Designing a nanobody against a Solidesulfovibrio mobilization protein

The surface that this nanobody covers on its target, a mobilization protein from Solidesulfovibrio, is a largely helical stretch together with a loop near the end of the chain. The target sequence may represent just one domain of the protein. All structures here are computed, and each change in binding reflects how a structure prediction model rates that variant's interface, with nothing measured.

Target sequence: MTTPARIDRLKAKKEEIEKQLAELEAREKSKARKEDNRLKVLIGAGILADAKIRPELAGEVQKILDRAITAKRDRDFLQEKGWLPRQPTTGNREEK

Starting nanobody: QVQLQESGGGLVQAGGSLRLSCAASGTISSINVAGWYRQAPGKERELVAGISSDGDTVYADSVKSRFTISRDNAKNTVYLQMNSLKPEDTAVYYCAAILSRLGGGPYWGQGTQVTVSS

Structure prediction before any mutation:
């Protein structure tokens, strides 16, 4: 086997290994994302099961959402579902 | 402006019954999650009963089977039927609710005194 042929063979193997590594990394990232989403769903479901029958907890959840959810699309959805007021209160006036 | 208005409290003998009512005024918003709390002298306020917009309920163990929470959405009103009253039920009873489309919740009533004599 000539030196140029050995170089070409090593380059092809390197490209194959890099492709396999990228595929494994993508699968691991997807698994992590799915696990994170499941965690959020479970925490949300647990909190909401109590908040729907406990007015004080419902109020605290609404305060958290009002501060944390900023995208208009998401705020409109929460308003439609009764978790945010029709007229937002953030950035307007503070009362202590 | 927006107020929860409680009624139906008073003095009753042990074994008796009372029905508390809580109506939202100053708003067209419907009552969403609502509940009754009570506070006896020297004790912390506790949830007595809660009700969801779908009608699901929860009760404190001390009142289970004796008290019933209910709602009338057409009247925007929540009720607490209290049967087989005991002196230990003596407290100020407060209505609390989240109102649909309104922030700043929960809104609270001013409280109504329930006194159960032996």
């Amino acid at each position: 086997m000539t030196t140029p042929a050995r170089i070409d063979r090593l380059k092809a193997k390197k490209e194959e290994i890099e492709k396999q590594l990228a595929e494994l990394e993508a699968r691991e990232k997807s698994k992590a994302r799915k696990e994170d989403n499941r965690l959020k769903v479970l925490i949300g479901a647990g909190i909401l099961a109590d908040a729907k029958i406990r007015p004080e907890l419902a109020g605290e959840v609404q305060k958290i959402l009002d501060r944390a959810i900023t995208a208009k699309r998401d705020r409109d959805f929460l308003q439609e579902k009764g978790w945010l007021p029709r007229q937002p209160t953030t950035g307007n006036r503070e009362e202590k | 402006q927006v107020q929860l208005q409680e009624s139906g409290g008073g003095l009753v003998q042990a074994g008796g019954s009372l029905r508390l009512s809580c109506a939202a005024s100053g708003t067209i918003s419907s009552i969403n999650v609502a509940g009754w709390y009570r506070q006896a002298p020297g004790k912390e306020r506790e949830l007595v009963a809660g009700i969801s917009s779908d009608g699901d309920t929860v009760y404190a163990d001390s009142v289970k089977s004796r008290f019933t929470i209910s709602r009338d959405n057409a009247k925007n009103t929540v009720y607490l039927q209290m049967n087989s009253l005991k002196p230990e039920d003596t407290a100020v009873y407060y209505c609390a609710a989240i109102l649909s489309r309104l922030g700043g919740g929960p809104y609270w009533g001013q409280g109504t005194q329930v006194t159960v004599s032996s």

Residues are numbered sequentially along each chain, without an antibody numbering scheme. At the start, the binder's V33 lies against target residues K52 to P55, and its Y37 and W108 against target E56. Binder R45 and D56 form salt bridges with target E56 and K52, respectively, while CDR3 reaches toward the target loop around R86. Every substitution is in the binder, and each mutant is made from and compared with the running best, initially the starting nanobody.

What happens when CDR3 receives I98F and R101N? Computed binding goes down. Before the change, I98 rests against the target's A58 and Q62, and R101 lies along target R86, sharing a backbone hydrogen bond despite their like charges. The mutant cannot be placed reliably, so its new contacts are unknown. A phenyl ring may be too bulky at 98, but either substitution could be responsible.

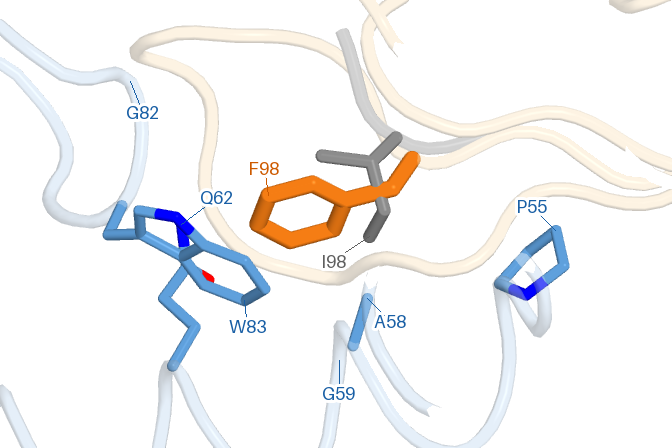
I98F near target A58, G59 and Q62, with the old side chain gray, the new one orange and target residues blue. Dashes in these pictures mark polar contacts in a single prediction; the description keeps to bonds found in a majority of the models.

How do R101K and G103R fare in the same loop? They are predicted to impair binding, and the mutant's position is uncertain. Lysine keeps the positive charge at 101, while arginine adds another where G103 only grazes target P85. Repulsion from target R86 is a plausible cause.

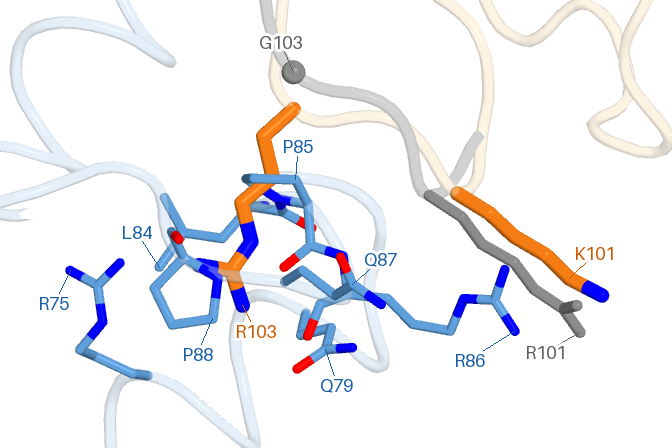
R101K and G103R with target P85, R86 and Q87.

What about G50D and D56T in CDR2, together with I98T? The calculation disfavors the combination and finds no dependable arrangement. Threonine cannot keep D56's salt bridge to target K52, and it offers less hydrocarbon than I98 to target A58 and Q62. Aspartate also brings a charge to where G50 skims the target's nonpolar I53. Any of these could cost something.

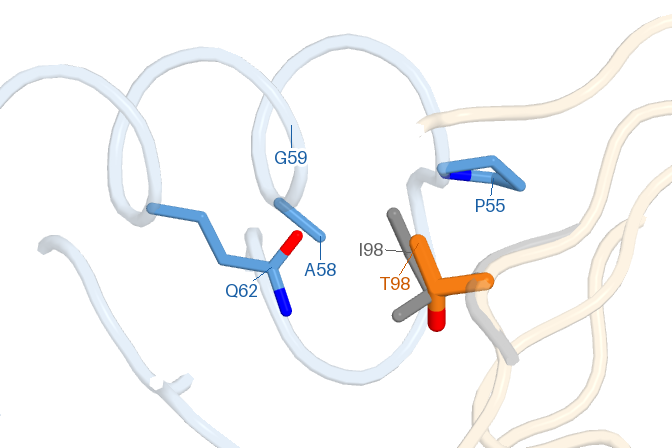
I98T beside target A58 and Q62.

What does L102G do alone in CDR3? Predicted affinity decreases. L102 only brushes target P85, so the old contacts do not explain the loss, and the mutant's structure is too uncertain to help. Glycine may leave the loop too flexible in this background.

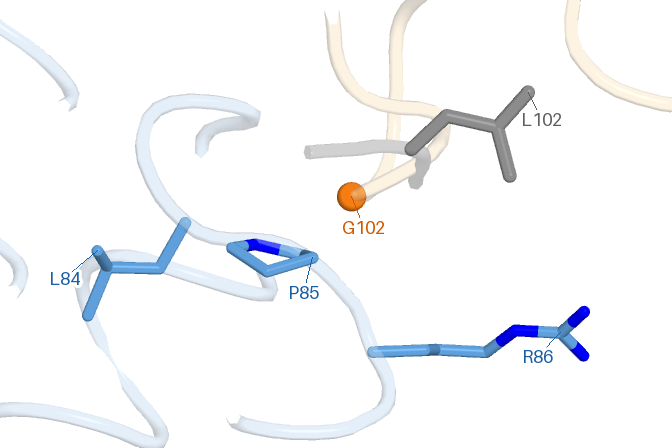
L102G near target L84, P85 and R86.

And G104L, a little further along CDR3? Computed binding goes up, making this mutant the running best. G104 has no lasting contact, whereas leucine nestles against target Q62, D66 and P85, and the backbone of binder G105 gains a hydrogen bond to Q62. Binder S52 loses its packing with target K52, and binder P106 with target E56. The leucine probably more than repays this by filling a nonpolar niche between the target's helix and loop.

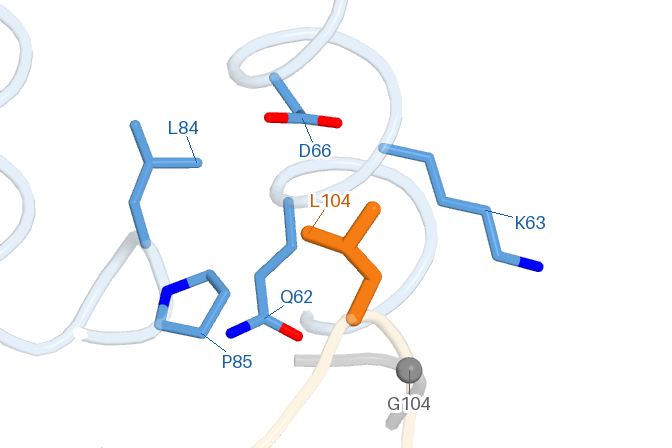
G104L among target Q62, D66 and P85.

What does L102G do with L104 in place? Predicted affinity is essentially unchanged, and the running best stands. Glycine, like leucine, just skims target P85. Elsewhere, binder N32 gains a hydrogen bond to the backbone of target G82, binder S100 pairs its backbone with that of target R86, and L104 reaches target K63, all without net benefit. Because the same substitution was disfavored earlier, its effect appears to depend on its neighbors.

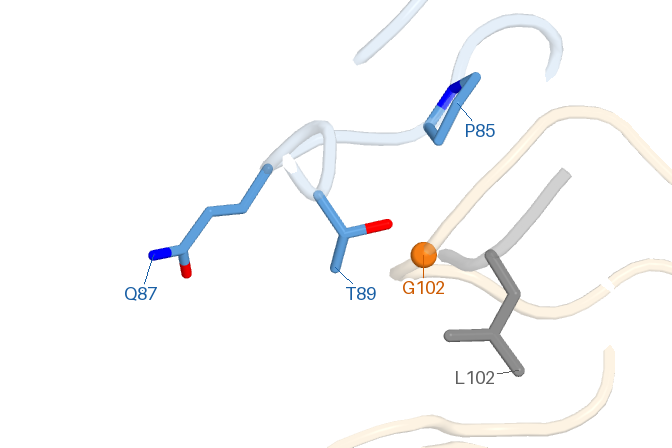
L102G near target P85 and Q87.

How does CDR3 respond to L104R and P106K? Computed binding falls sharply, with no trustworthy placement. The mutant gives up the leucine that lies against target Q62, D66 and P85, and the proline that sits on target P55. Target D66 and E56 might seem to invite positive charges, but long charged side chains probably make poor replacements for this compact packing. The two effects cannot be separated.

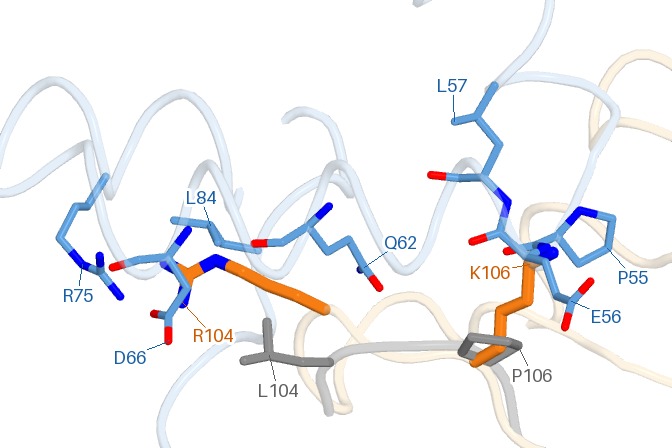
L104R and P106K with target P55, E56, Q62 and D66.

What is the effect of G105R? It is predicted to impair binding severely. G105 brings the CDR3 backbone close enough to hydrogen-bond with target Q62. Although the mutant's contacts are unresolved, the likely explanation is that arginine lacks room against the helix or cannot adopt glycine's backbone shape.

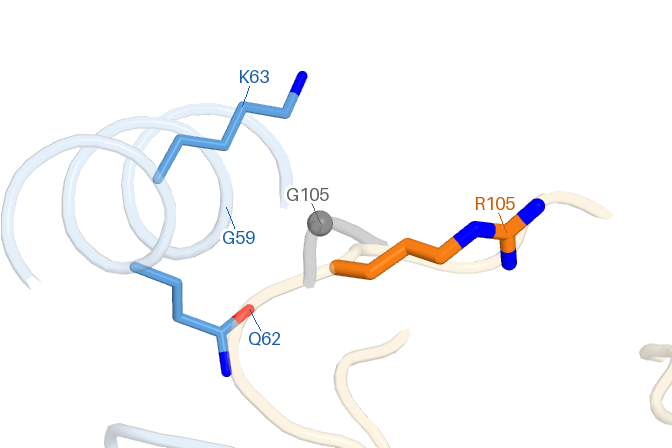
G105R beside target G59, Q62 and K63.

What follows from S100T and R101A in CDR3? Computed binding stays about level, so neither is kept. Threonine, like serine, lightly touches target L84 and P85, and it also grazes R86. Alanine gives up arginine's packing on target R86 but removes the like charge, while binder L104 gains contact with target K63. These changes may cancel, and the arginine at 101 appears dispensable here.

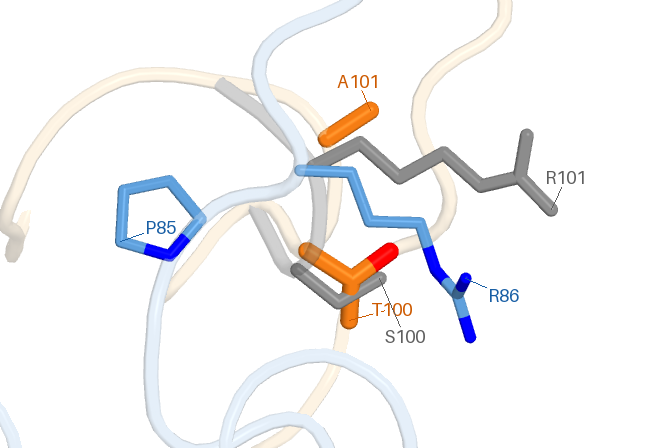
S100T and R101A next to target P85 and R86.

What if G50I and S52A in CDR2 accompany L102I? Predicted affinity decreases steeply, and the model cannot settle on a complex. All three original residues make only glancing contact: G50 with target I53, S52 with target K52 and I53, and L102 with target P85. Crowding by a branched side chain at 50 is a reasonable suspicion, though unproven.

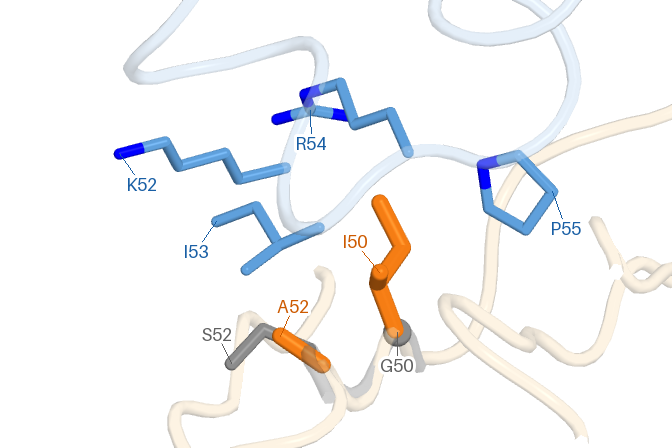
G50I and S52A near target K52, I53 and R54.

How do S100Y, L102G and G103S work together in CDR3? The calculation favors them, and all three enter the running best. Where S100 only brushes the target loop, Y100 packs against target G82, and the backbones of both Y100 and G102 hydrogen-bond with that of target R86. S103 remains in light contact with target P85. Binder N32 and R101 also gain hydrogen bonds to the backbones of target G82 and Q87, respectively. Tyrosine's flat ring suits the exposed surface of a glycine, and G102 may help the loops align. L102G alone was neutral in this background, so the gain seems to need one or both of its companions.

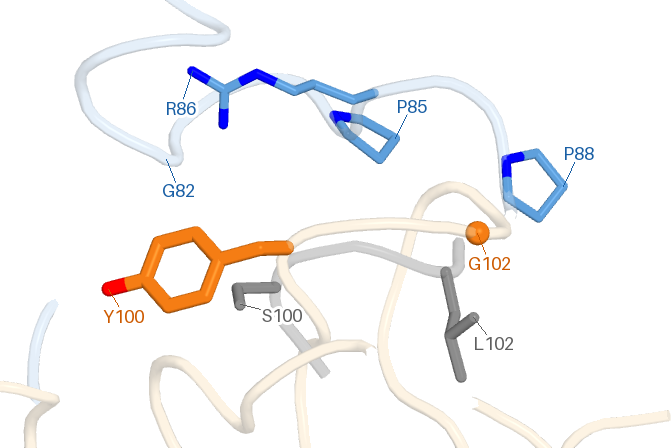
S100Y and L102G along target G82, P85 and R86.

What comes of G35S in CDR1? Computed binding drops a long way. G35 makes only faint contact with target P55, which is surrounded by binder V33, Y37, A96 and P106. No reliable structure emerges, but even a small side chain may intrude on the space that holds this proline.

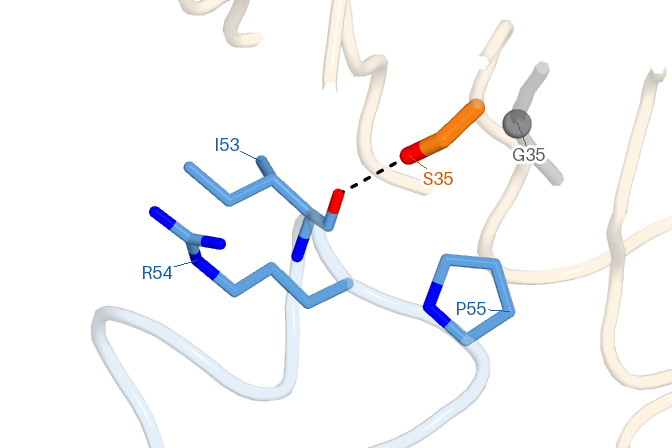
G35S beside target I53, R54 and P55.

What about pairing G50L in CDR2 with P106R in CDR3? The calculation strongly disfavors the pair and leaves its placement in doubt. G50 lies just within reach of target I53, and P106 rests on target P55. Both replacements are larger and could push that segment away, though neither is tested alone.

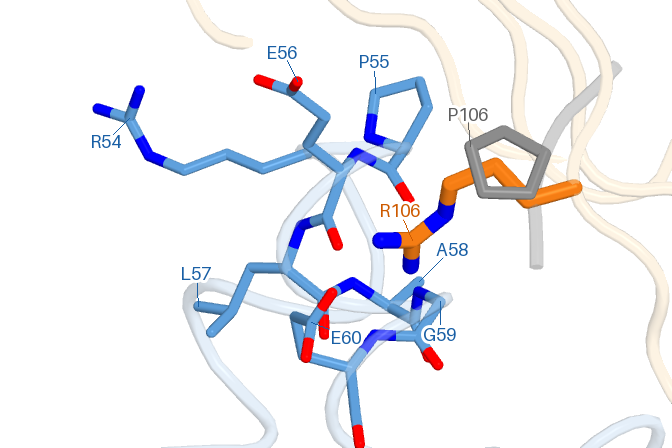
P106R near target P55, E56 and G59.

How does G35L compare with the running best? Predicted affinity is far lower, again without a credible complex. Leucine could in principle complement the nonpolar ring of target P55, which G35 hardly touches. Since a polar and a nonpolar replacement both fare badly, the problem is more likely size, or the loss of glycine's backbone freedom, than polarity.

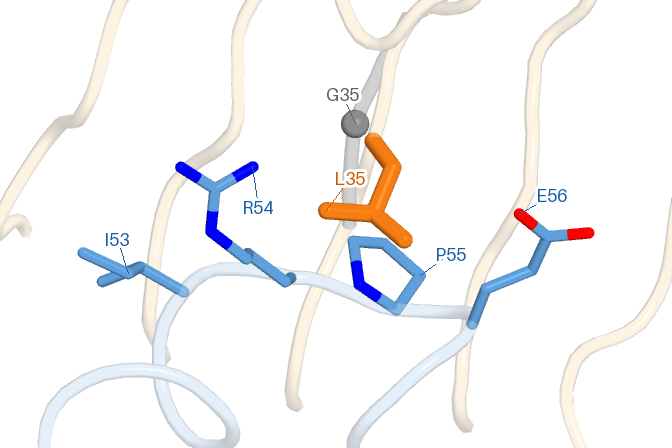
G35L with target R54, P55 and E56.

What do V58A in CDR2 and P106A in CDR3 bring? They are predicted to improve binding, and both join the running best. Alanine at binder position 58 keeps valine's packing on target I53. A106 trades proline's packing on target P55 for light contact with P55, E56 and G59, while binder V33 now reaches the target's A58. Smaller side chains may let the helix settle more closely, but the credit cannot be divided.

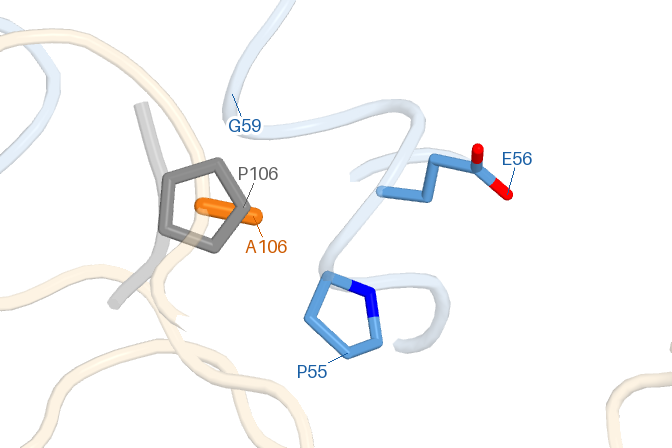
P106A facing target P55, E56 and G59.

What does N32E do in CDR1? Computed binding goes down markedly, and the mutant has no well-defined position. N32 hydrogen-bonds to the backbone of target G82. Asparagine can donate a hydrogen bond to a backbone carbonyl, whereas the longer, negatively charged glutamate cannot, which may account for the loss.

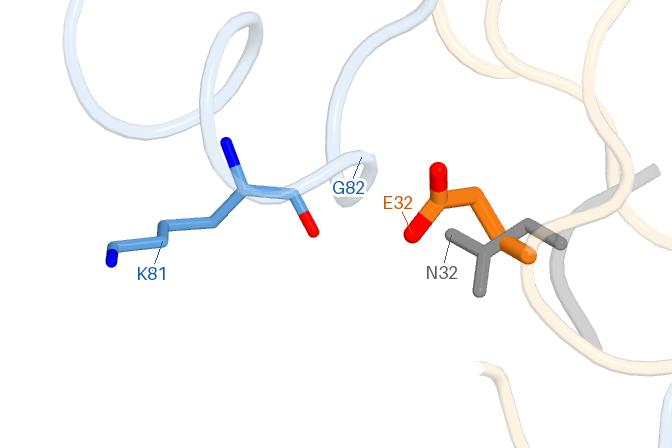
N32E next to target K81 and G82.

How do S52N in CDR2 and Y100G in CDR3 fare? Predicted affinity decreases. In the running best, S52 again packs against target K52, and asparagine exchanges this for a hydrogen bond to that residue's backbone. G100 keeps the backbone bond to target R86 but loses tyrosine's packing on G82. Binder G102 loses its own bond to R86, and binder V33 slips from target R54 and A58. The ring may help hold the interface together, although S52N could share the blame.

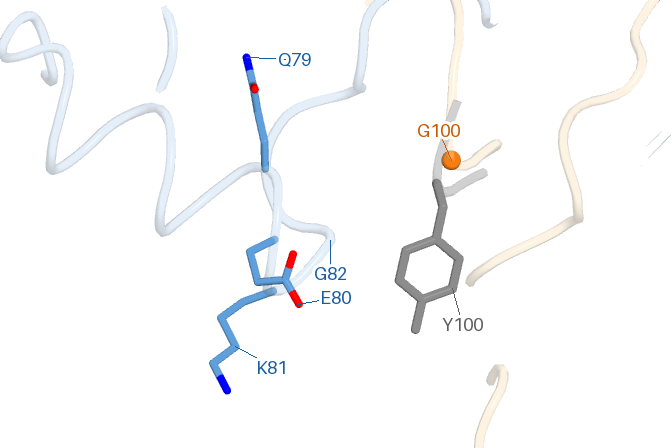
Y100G near target K81 and G82.

What is the effect of A96S at the base of CDR3? The calculation shows no clear preference, so alanine stays. Both residues pack against target P55, suggesting that this site tolerates a hydroxyl on a small side chain without profiting from it.

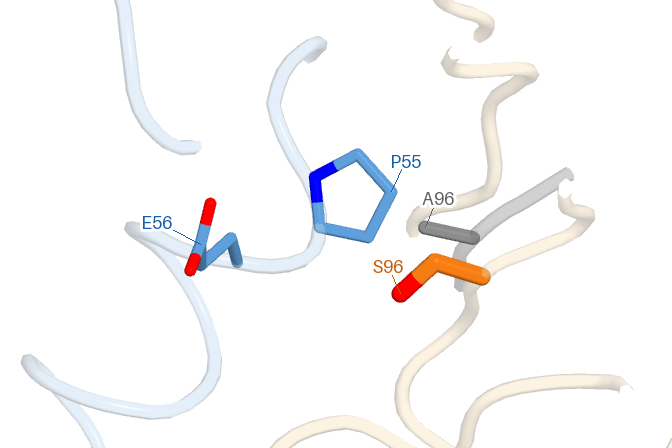
A96S beside target P55 and E56.

What happens with G50F in CDR2 and G102R in CDR3? The pair is predicted to impair binding greatly, and the resulting structure is unreliable. Phenylalanine adds bulk where G50 skims target I53. Arginine replaces a glycine whose backbone bonds to target R86, bringing a like charge close to it. Either crowding or repulsion could explain the result.

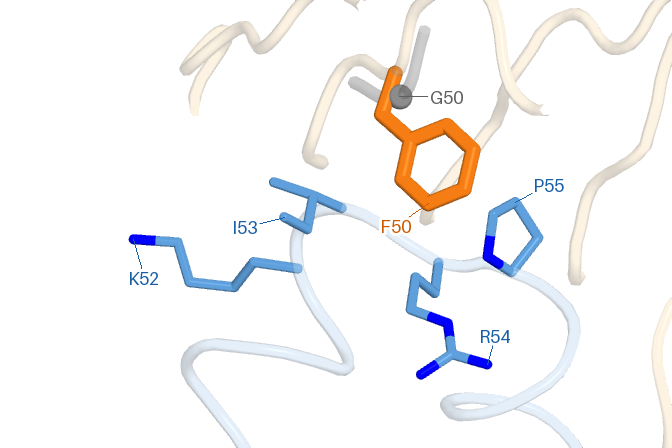
G50F near target I53, R54 and P55.

The best design overall carries V58A, S100Y, L102G, G103S, G104L and P106A. Its computed binding is far better than that of the starting nanobody, although the predicted interface is only moderately confident.

Final nanobody: QVQLQESGGGLVQAGGSLRLSCAASGTISSINVAGWYRQAPGKERELVAGISSDGDTAYADSVKSRFTISRDNAKNTVYLQMNSLKPEDTAVYYCAAILYRGSLGAYWGQGTQVTVSS

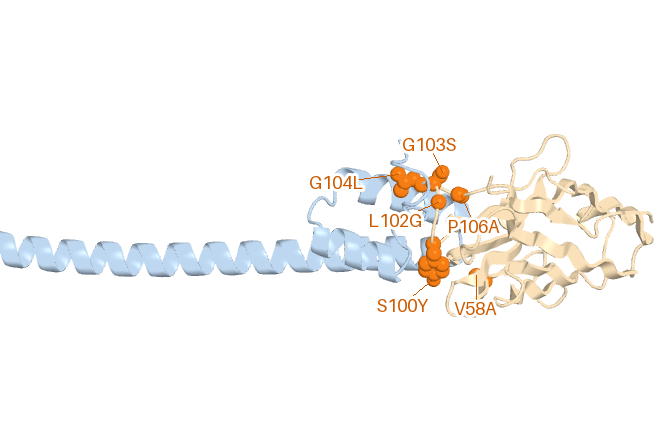
The final complex, with the target pale blue, the binder pale orange and side chains that differ from the start as orange spheres.

The predictions favor a binder that cradles target K52 to E56 while its CDR3 spans the helix and the loop beyond. In the modelled complex, binder V33, Y37, L47, I98 and W108 supply packing, and R45 and D56 pair with target E56 and K52, though none of these is changed in isolation. The clearest gain comes from leucine at binder position 104, against target Q62, D66 and P85. At the target loop, the calculation favors the hydrogen-bonding N32 and, as a group, an aromatic Y100 over target G82, a G102 pairing with the backbone of R86, and S103.

Elsewhere the predictions favor small binder side chains: glycine at 35 and 105, alanine or serine at 96, and alanines together at 58 and 106. Glycine also looks safest at 50, although every replacement there comes with other substitutions. The features to avoid are bulk facing target I53 and P55, a negative charge at binder position 32, and added arginine or lysine from binder positions 102 to 106, which appears only in disfavored mutants.